Nanobody mutations against a Myxococcia carrier domain

An aspartate, cupped by the starting nanobody's CDR2 loop, was the most distinctive residue of the site. It belonged to the target, a carrier domain-containing protein from Myxococcia, and lay in a largely helical surface mixing acidic and hydrophobic side chains. All structures and binding effects described here came from computational prediction, not laboratory measurement.

Target sequence: MIDPVTLSWYTMSTSKTKTNETDSPLLIMVEHMDRDQTIQKIKEIIAETSKLGINADEVGDEPNVVTRLGLQSTQILEITVELENEFGIEFEDTEITEELWTSVGSLADGITAKKG

Starting nanobody: QVQLVETGGGLVQAGGSLRLSCATSGFTGIISIMGWYRQAPGKERELVASISFRGSLDYADSVKGRFTISRDNAKNTISLEMNSLKPDDTAVYYCNIRDLLDPGNNNWGQGTQVTVSS

Folding the sequences together gives this model.
């Protein structure tokens, strides 16, 4: 469980002031907020689609997500399809690799790269 | 135990055709790429053609329009139909199957010699 000080920092970091800067600070905040939201959605999809009886929090951020959760190749393909549908993207077949599937963070980075 | 056995190599005149087959057993990866590579003397092994688990095809520029890769899941075979062969196609041809989710699960056949005479 994230302690209250850490949670407060996250909410402060994700809150935004509307600005028209084309610029590093706004881009950085949008990227950070989108990544955290993307990761949370990925965790929800993994938990629901895998049918492991876990919730999103139990997916975790640690590396080796496939091994840690005992995901089979068929589940990985199903989750990948659901991620493509949710985020409106399509991975090339050669992109669905162990590197992409290292962690929910690596999945989020791969999704962001496809969205352009 | 994954095993790959290539057949169909041989000597052929330029302009001729050959069909290579790769019999596969023991491979269980679903998210995979299968392909044919070749190595001529003094050169590095290069991709000739590949087919992914979802059927996406990739061909080396030097063989486009002349070579066709195909897969028969019922017979566990991967084939390469080679037409309009040129002396530059002379090489040892290797079958490969790899699991994209497990880099250590990368499997090669022993190779079959293709020799194209002018």
């Amino acid at each position: 469980m994230i302690d209250p000080v850490t949670l407060s920092w996250y909410t402060m970091s994700t809150s935004k002031t509307k600005t028209n800067e084309t610029d590093s600070p706004l881009l950085i905040m949008v990227e950070h907020m989108d990544r955290d939201q993307t990761i949370q959605k990925i965790k929800e999809i993994i938990a629901e689609t895998s049918k492991l009886g876990i919730n999103a929090d139990e997916v975790g951020d640690e590396p080796n997500v496939v091994t840690r959760l005992g995901l089979q190749s068929t589940q990985i393909l199903e989750i990948t399809v659901e991620l493509e549908n949710e985020f409106g993207i399509e991975f090339e077949d050669t992109e669905i690799t162990e590197e992409l599937w290292t962690s929910v963070g690596s999945l989020a980075d791969g999704i962001t790269a496809k969205k352009g | 135990q994954v095993q790959l056995v290539e057949t169909g190599g041989g000597l052929v005149q330029a302009g001729g055709s050959l069909r290579l087959s790769c019999a596969t057993s023991g491979f269980t990866g679903i998210i995979s790429i299968m392909g044919w590579y070749r190595q001529a003397p003094g050169k590095e092994r290069e991709l000739v053609a590949s087919i992914s688990f979802r059927g996406s095809l990739d061909y080396a520029d030097s063989v486009k329009g002349r070579f066709t890769i195909s897969r028969d899941n019922a017979k566990n075979t991967i084939s390469l139909e080679m037409n309009s062969l040129k002396p530059d196609d002379t090489a040892v041809y290797y079958c490969n199957i790899r699991d994209l989710l497990d880099p250590g699960n990368n499997n090669w056949g022993q190779g079959t010699q293709v020799t194209v005479s002018s």

Numbering ran sequentially along each chain, without an antibody scheme. Initially, the binder's Ser52, Phe53 and Arg54 in CDR2 surrounded the target's Asp93. In CDR1, Ile30 met the target's Ser73, Ile31 its Ile76 and Ile96, and Ile33 its Thr94, while CDR3 lay along its Thr97 and Glu98. Every mutation was made in the binder, and each round was compared with the reference, the best design up to then.

Round 1 tested Arg54→His in CDR2, giving a far poorer predicted binder. Arginine had formed salt bridges with the target's Glu84 and Asp93 and a hydrogen bond to the backbone of its Phe91. The variant could not be placed reliably. Histidine, shorter and mostly uncharged, probably could not serve this acidic cluster.

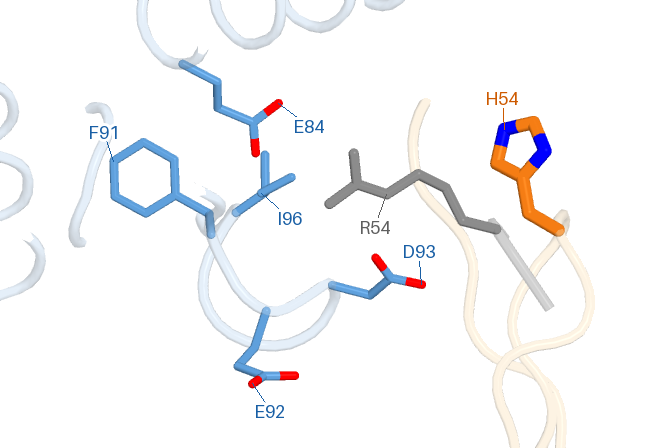
Arg54→His laid onto the reference pose near the target's Glu84, Phe91 and Asp93, with the old side chain gray, the new one orange and target residues blue. Throughout, dashed lines are the polar contacts of just the one model drawn; the description keeps to bonds found in a majority of the models.

Round 2 combined Ile30→Leu in CDR1 with Leu101→Met in CDR3, and the pair outperformed the reference in silico. Leu30 kept contact with the target's Ser73 and added Thr74. Met101 retained the target's Ile76 and Thr97 and also reached its Glu98 and Trp101, plausibly because methionine is long and flexible. Neither mutation could be credited alone, and both entered the reference.

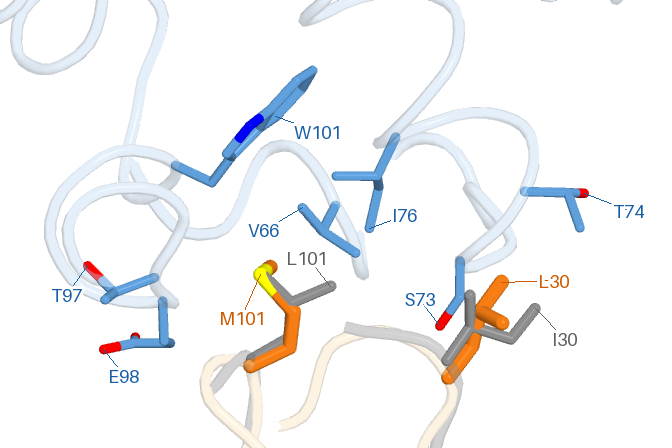
Ile30→Leu and Leu101→Met with the target's Ser73, Thr74, Ile76, Thr97, Glu98 and Trp101.

In round 3, Pro103→Ile in CDR3 left predicted binding about unchanged. Proline had only grazed the target's Glu98, whereas Ile103 formed a backbone hydrogen bond to it. The binder's Ser56 also gained a hydrogen bond to the target's Asp93, but its Asp102 came close to the like-charged Glu98, perhaps cancelling the gains. Proline stayed.

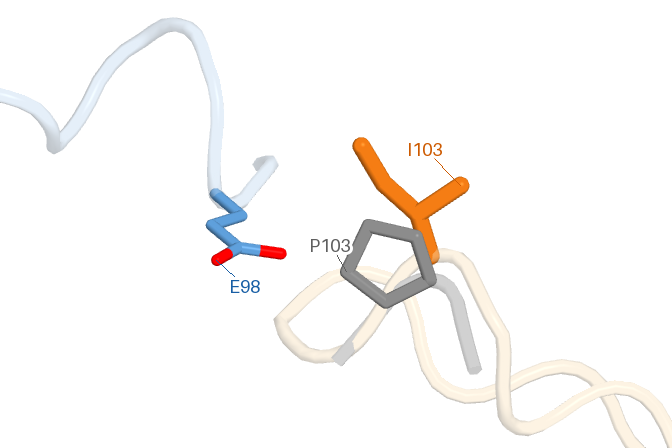
Pro103→Ile beside the target's Glu98.

Round 4 paired Ser56→Asn in CDR2 with Leu100→Arg in CDR3; the variant was predicted to bind far more weakly. Ser56 had hardly reached the target's Asp93, while Leu100 had rested on its Thr97 and shared a backbone hydrogen bond with its Glu98. A long, charged replacement may have disturbed that fit, but with paired mutations and no dependable pose, the cause remained open.

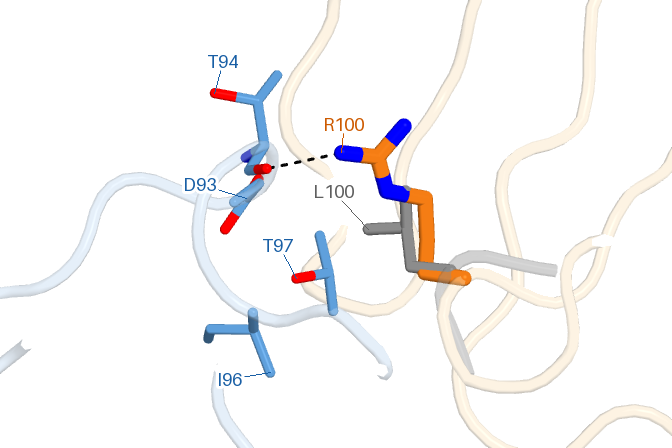
Leu100→Arg near the target's Asp93, Thr94, Ile96 and Thr97.

Arg54→Tyr and Leu100→His, made together in round 5, underperformed by a wide margin in silico. They removed the charge facing the target's Glu84 and Asp93 and put a polar ring in place of the leucine on its Thr97. No trustworthy complex emerged, and either change could have been responsible.

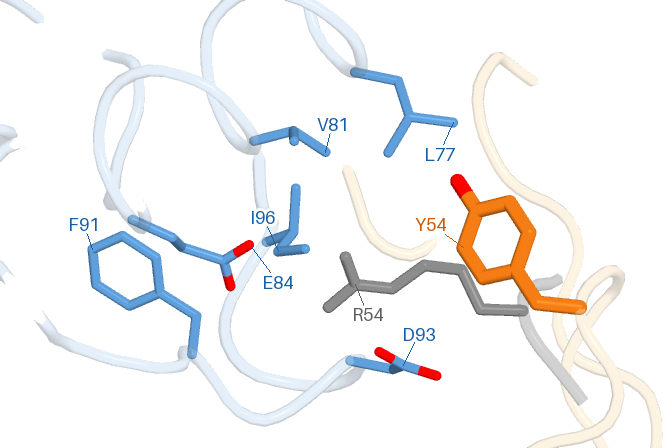
Arg54→Tyr laid onto the reference pose near the target's Glu84, Phe91 and Asp93.

Round 6 introduced Phe53→Met and Arg54→Lys in CDR2 and produced a much poorer predicted binder, with an uncertain pose. Phe53 had lain against the target's Leu77 and Asp93. Lysine preserved the positive charge but lacked arginine's broad guanidinium group, which can bond to several partners at once. That difference might have mattered, although the ring at 53 was lost simultaneously.

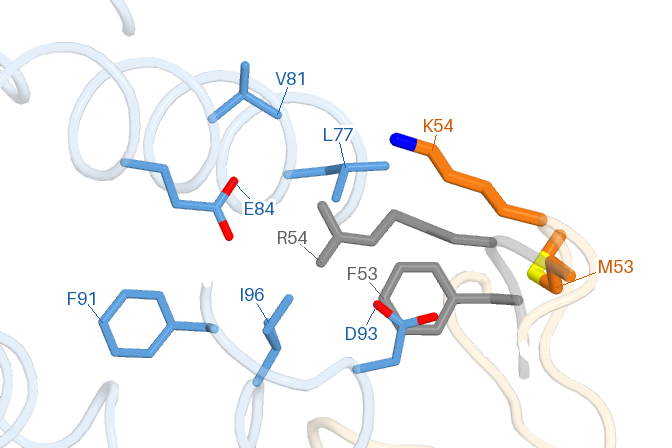
Phe53→Met and Arg54→Lys laid onto the reference pose by the target's Leu77, Glu84, Phe91 and Asp93.

With Leu100→Ile and Met101→Phe in round 7, the binder was predicted to bind much more weakly. The original CDR3 pair had covered the target's Ile76, Thr97, Glu98 and Trp101, but the variant had no reliable placement. Both replacements were hydrophobic, suggesting a problem of shape: isoleucine branches next to the backbone, and phenylalanine is stiffer than methionine.

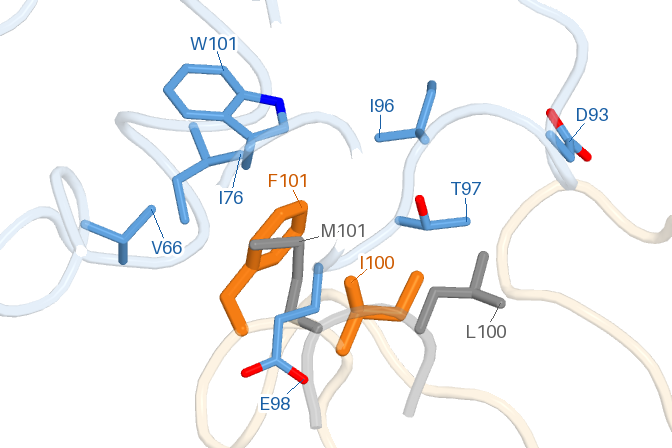
Leu100→Ile and Met101→Phe near the target's Ile76, Thr97, Glu98 and Trp101.

Round 8 tested Gly29→Ser in CDR1, giving a better predicted binder. Glycine had made no consistent target contact, and serine only brushed the target's Ser73, while the neighboring Leu30 stopped packing against that residue. These contacts did not explain the gain, though replacing glycine may have steadied the loop. Ser29 joined the reference.

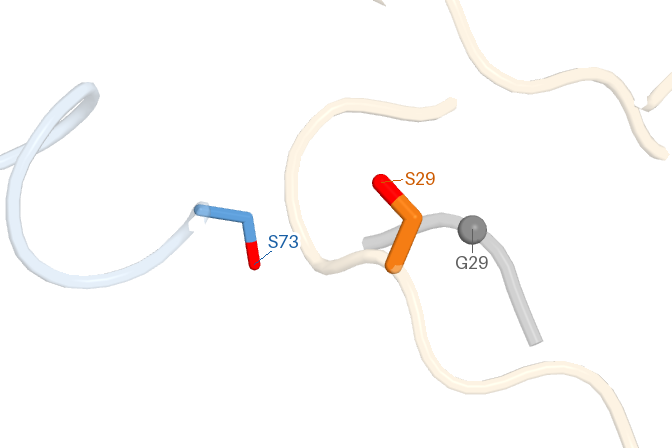
Gly29→Ser beside the target's Ser73.

In round 9, Ile31→Val in CDR1 underperformed in silico. In the reference, isoleucine had fitted among the target's Ser73, Ile76, Leu77 and Ile96; valine touched only Leu77. Being one carbon smaller apparently left this mostly hydrophobic patch underfilled, and Ile31 was retained.

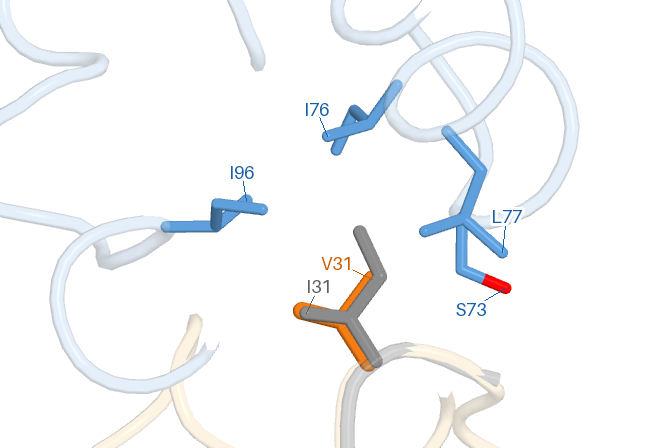
Ile31→Val among the target's Ser73, Ile76, Leu77 and Ile96.

Round 10 brought Phe53→Val and Arg54→Ala, a combination predicted to bind far more weakly. The ring had by then been resting on the target's Leu77, Asp93 and Ile96, next to the arginine's salt bridges. Small side chains probably gave up both packing and charge pairing, though the pose was too uncertain to show this.

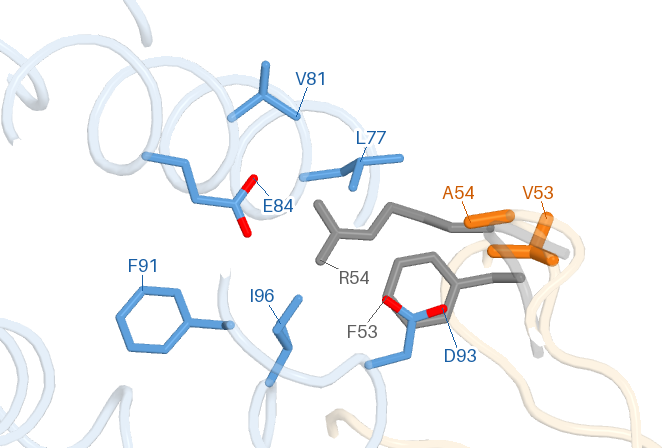
Phe53→Val and Arg54→Ala laid onto the reference pose near the target's Leu77, Glu84, Asp93 and Ile96.

Leu30→Val in CDR1 followed in round 11 and was predicted to bind more tightly. Leucine had made a backbone hydrogen bond to the target's Ser73 and leaned on Thr74. Valine kept both interactions and added packing against Ser73 and Leu77. Its compact shape seemed to sit closer to the helix than leucine had, and Val30 was carried into the reference.

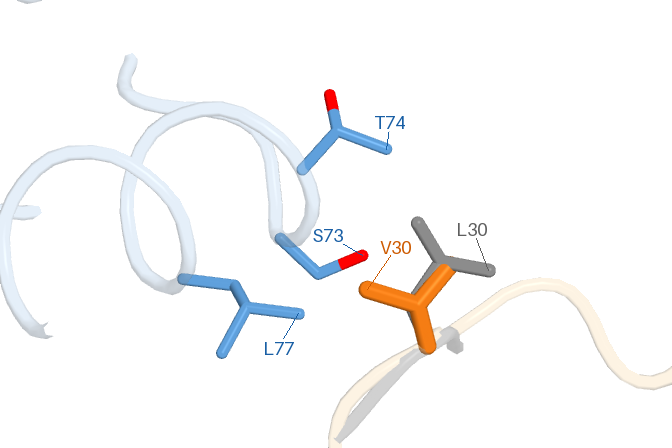
Leu30→Val against the target's Ser73, Thr74 and Leu77.

Round 12 tried Arg54→Gln, which was a far poorer predicted binder. Glutamine still lay against the target's Asp93, but the salt bridges and the hydrogen bond to the Phe91 backbone vanished, and the binder's Val30 lost touch with the target's Leu77. A neutral amide apparently could not replace arginine's charge and reach.

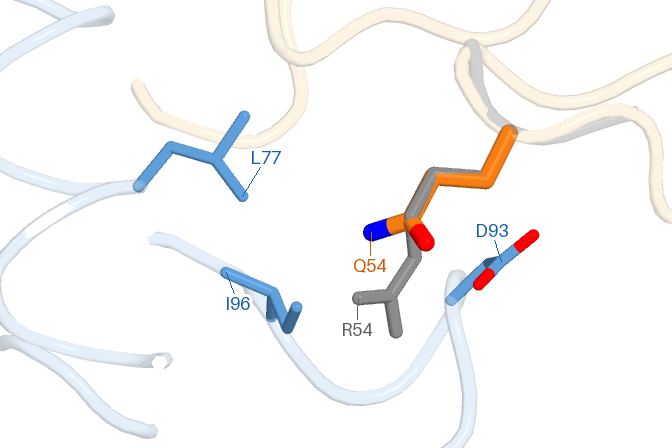
Arg54→Gln near the target's Leu77, Asp93 and Ile96, with the old binder laid onto the new pose.

For round 13 the mutation was Phe53→Leu, and the variant was predicted to bind more weakly. Leucine held on to the target's Leu77 and Asp93 but missed Ile96. A new backbone hydrogen bond between the binder's Arg54 and Asp93 did not make up the difference. The larger ring seemed to span this surface better, so Phe53 remained.

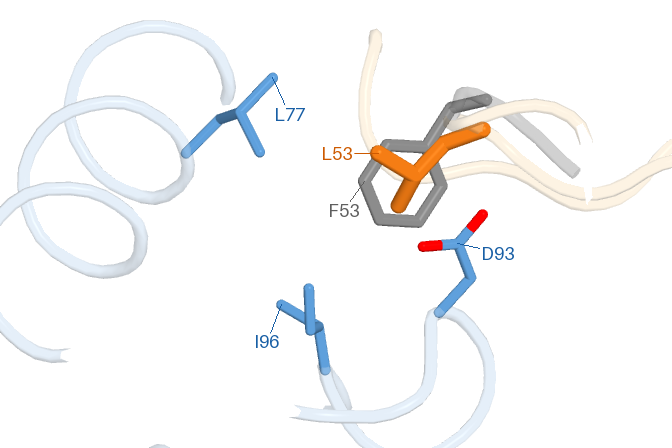
Phe53→Leu with the target's Leu77, Asp93 and Ile96.

Round 14 joined Phe53→Tyr to Arg54→Gly and underperformed heavily in silico, leaving no credible pose. Tyrosine added a hydroxyl to the ring that had faced the target's Leu77 and Ile96, while glycine offered no side chain to its Glu84 and Asp93. Since losing arginine alone had been so costly, this said little about tyrosine.

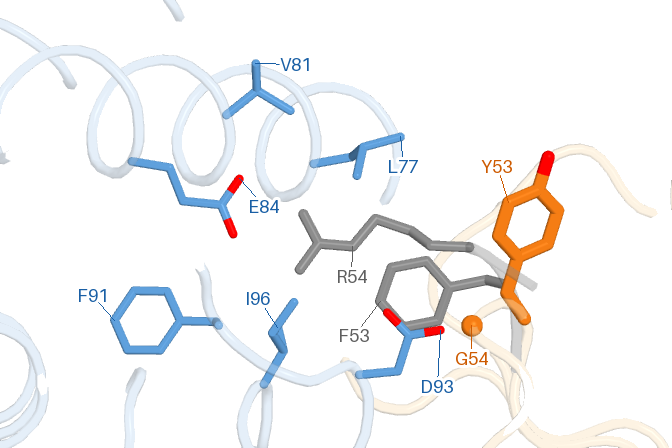
Phe53→Tyr and Arg54→Gly near the target's Leu77, Glu84, Asp93 and Ile96.

Round 15 made Ile31→Thr and Arg54→Glu, yielding a much poorer predicted binder whose position was unresolved. Threonine brought a smaller, polar group to the target's Ile76, Leu77 and Ile96. Glutamate would be expected to repel its Glu84 and Asp93, which arginine had attracted. The two effects could not be separated.

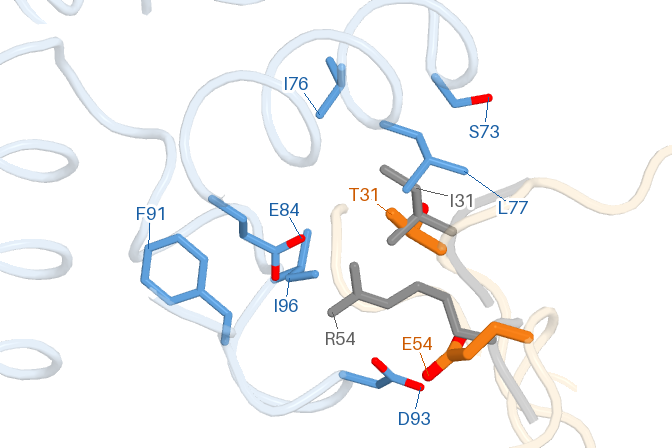
Ile31→Thr and Arg54→Glu laid onto the reference pose by the target's Ile76, Leu77, Glu84, Asp93 and Ile96.

In round 16, Gly55→Asn in CDR2 performed on a par with the reference in silico. Both residues made only glancing contact with the target's Asp93, so the added side chain seemed to have little to engage. It was not adopted.

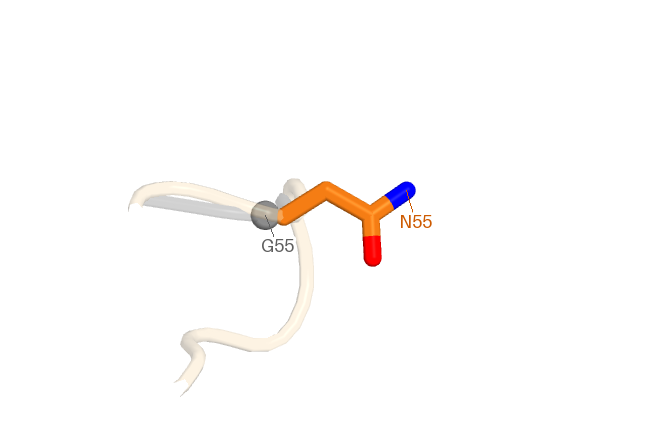
Gly55→Asn, with no target residue close enough to be drawn.

Round 17 applied Arg54→Tyr on its own, and the design was predicted to bind far more weakly. No reliable pose was found. Tyrosine had length and a hydroxyl but no positive charge for the target's Glu84 and Asp93. This mutation could therefore have accounted for round 5 without the histidine at 100.

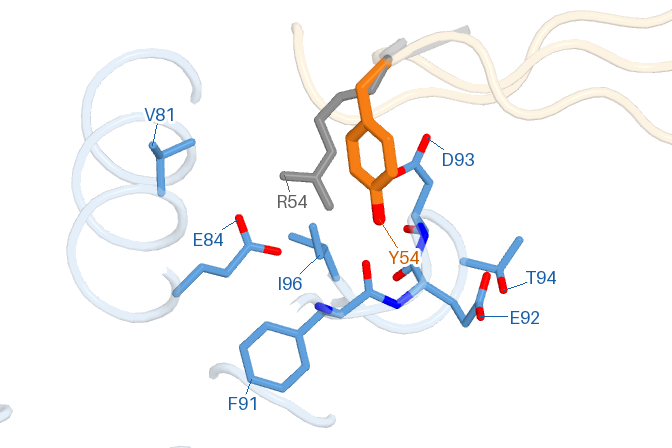
Arg54→Tyr laid onto the reference pose among the target's Glu84, Phe91 and Asp93.

Leu100→Phe in CDR3, tested in round 18, greatly underperformed in silico. The ring touched the target's Ile76, Ile96, Thr97, Glu98 and Trp101, and the binder's Ile33 gained contact with Thr94. However, the backbone hydrogen bond to Glu98 disappeared, the binder's Met101 lost Ile76 and Thr97, and its Val30 lost Leu77. The ring appeared to win its wider contact by displacing its neighbors.

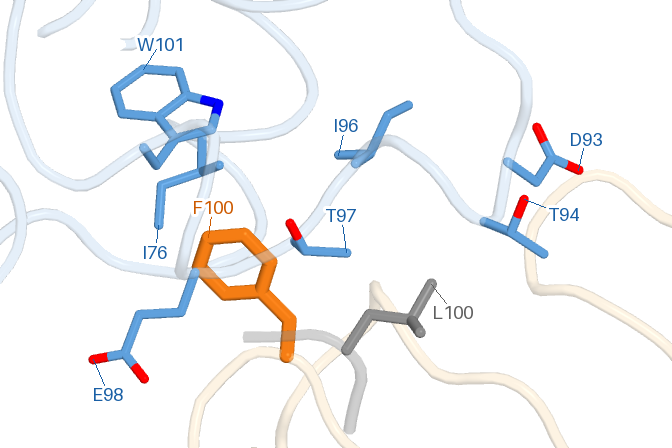
Leu100→Phe near the target's Ile76, Ile96, Thr97, Glu98 and Trp101.

Round 19 isolated Met101→Phe, which was a far poorer predicted binder. Phenylalanine touched the same target residues as methionine: Ile76, Thr97, Glu98 and Trp101. The adjacent Leu100, though, lost its packing on Thr97 and its backbone hydrogen bond with Glu98. The rigid ring probably shifted CDR3, which might also have explained round 7.

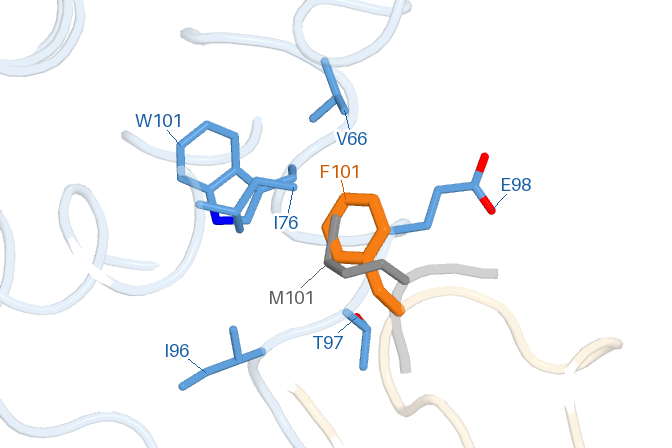
Met101→Phe with the target's Ile76, Thr97, Glu98 and Trp101.

The best design overall was the reference from round 11, carrying Gly29→Ser, Ile30→Val and Leu101→Met. It had a confidently modelled interface and was predicted to bind far more tightly than the starting nanobody.

Final nanobody: QVQLVETGGGLVQAGGSLRLSCATSGFTSVISIMGWYRQAPGKERELVASISFRGSLDYADSVKGRFTISRDNAKNTISLEMNSLKPDDTAVYYCNIRDLMDPGNNNWGQGTQVTVSS

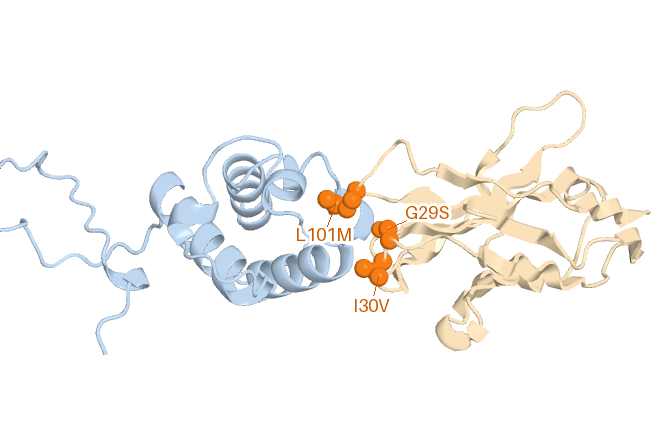
The whole final complex, with the target pale blue, the binder pale orange and side chains that differ from the start as orange spheres.

The predictions favored a binder with arginine at 54, bridging the target's Glu84 and Asp93 and bonding to its Phe91 backbone, alongside Ser52 hydrogen-bonded to Asp93. Every variant lacking that arginine fared far worse. Around the target's Ile76, Leu77 and Ile96, they favored hydrophobic side chains large enough to fill the surface, phenylalanine at binder position 53 and isoleucine at 31. At the edge by the target's Ser73 and Thr74, compact valine at 30 and serine at 29 were preferred.

In CDR3, the predictions favored leucine at 100, with its backbone bonded to the target's Glu98, and flexible methionine at 101 reaching the target's Trp101. The changes tried at binder positions 55 and 103 made little difference. What the predictions argued against was replacing Arg54, shrinking Ile31 or Phe53, and putting phenylalanine at 100 or 101, where the added bulk came with the loss of the backbone hydrogen bond.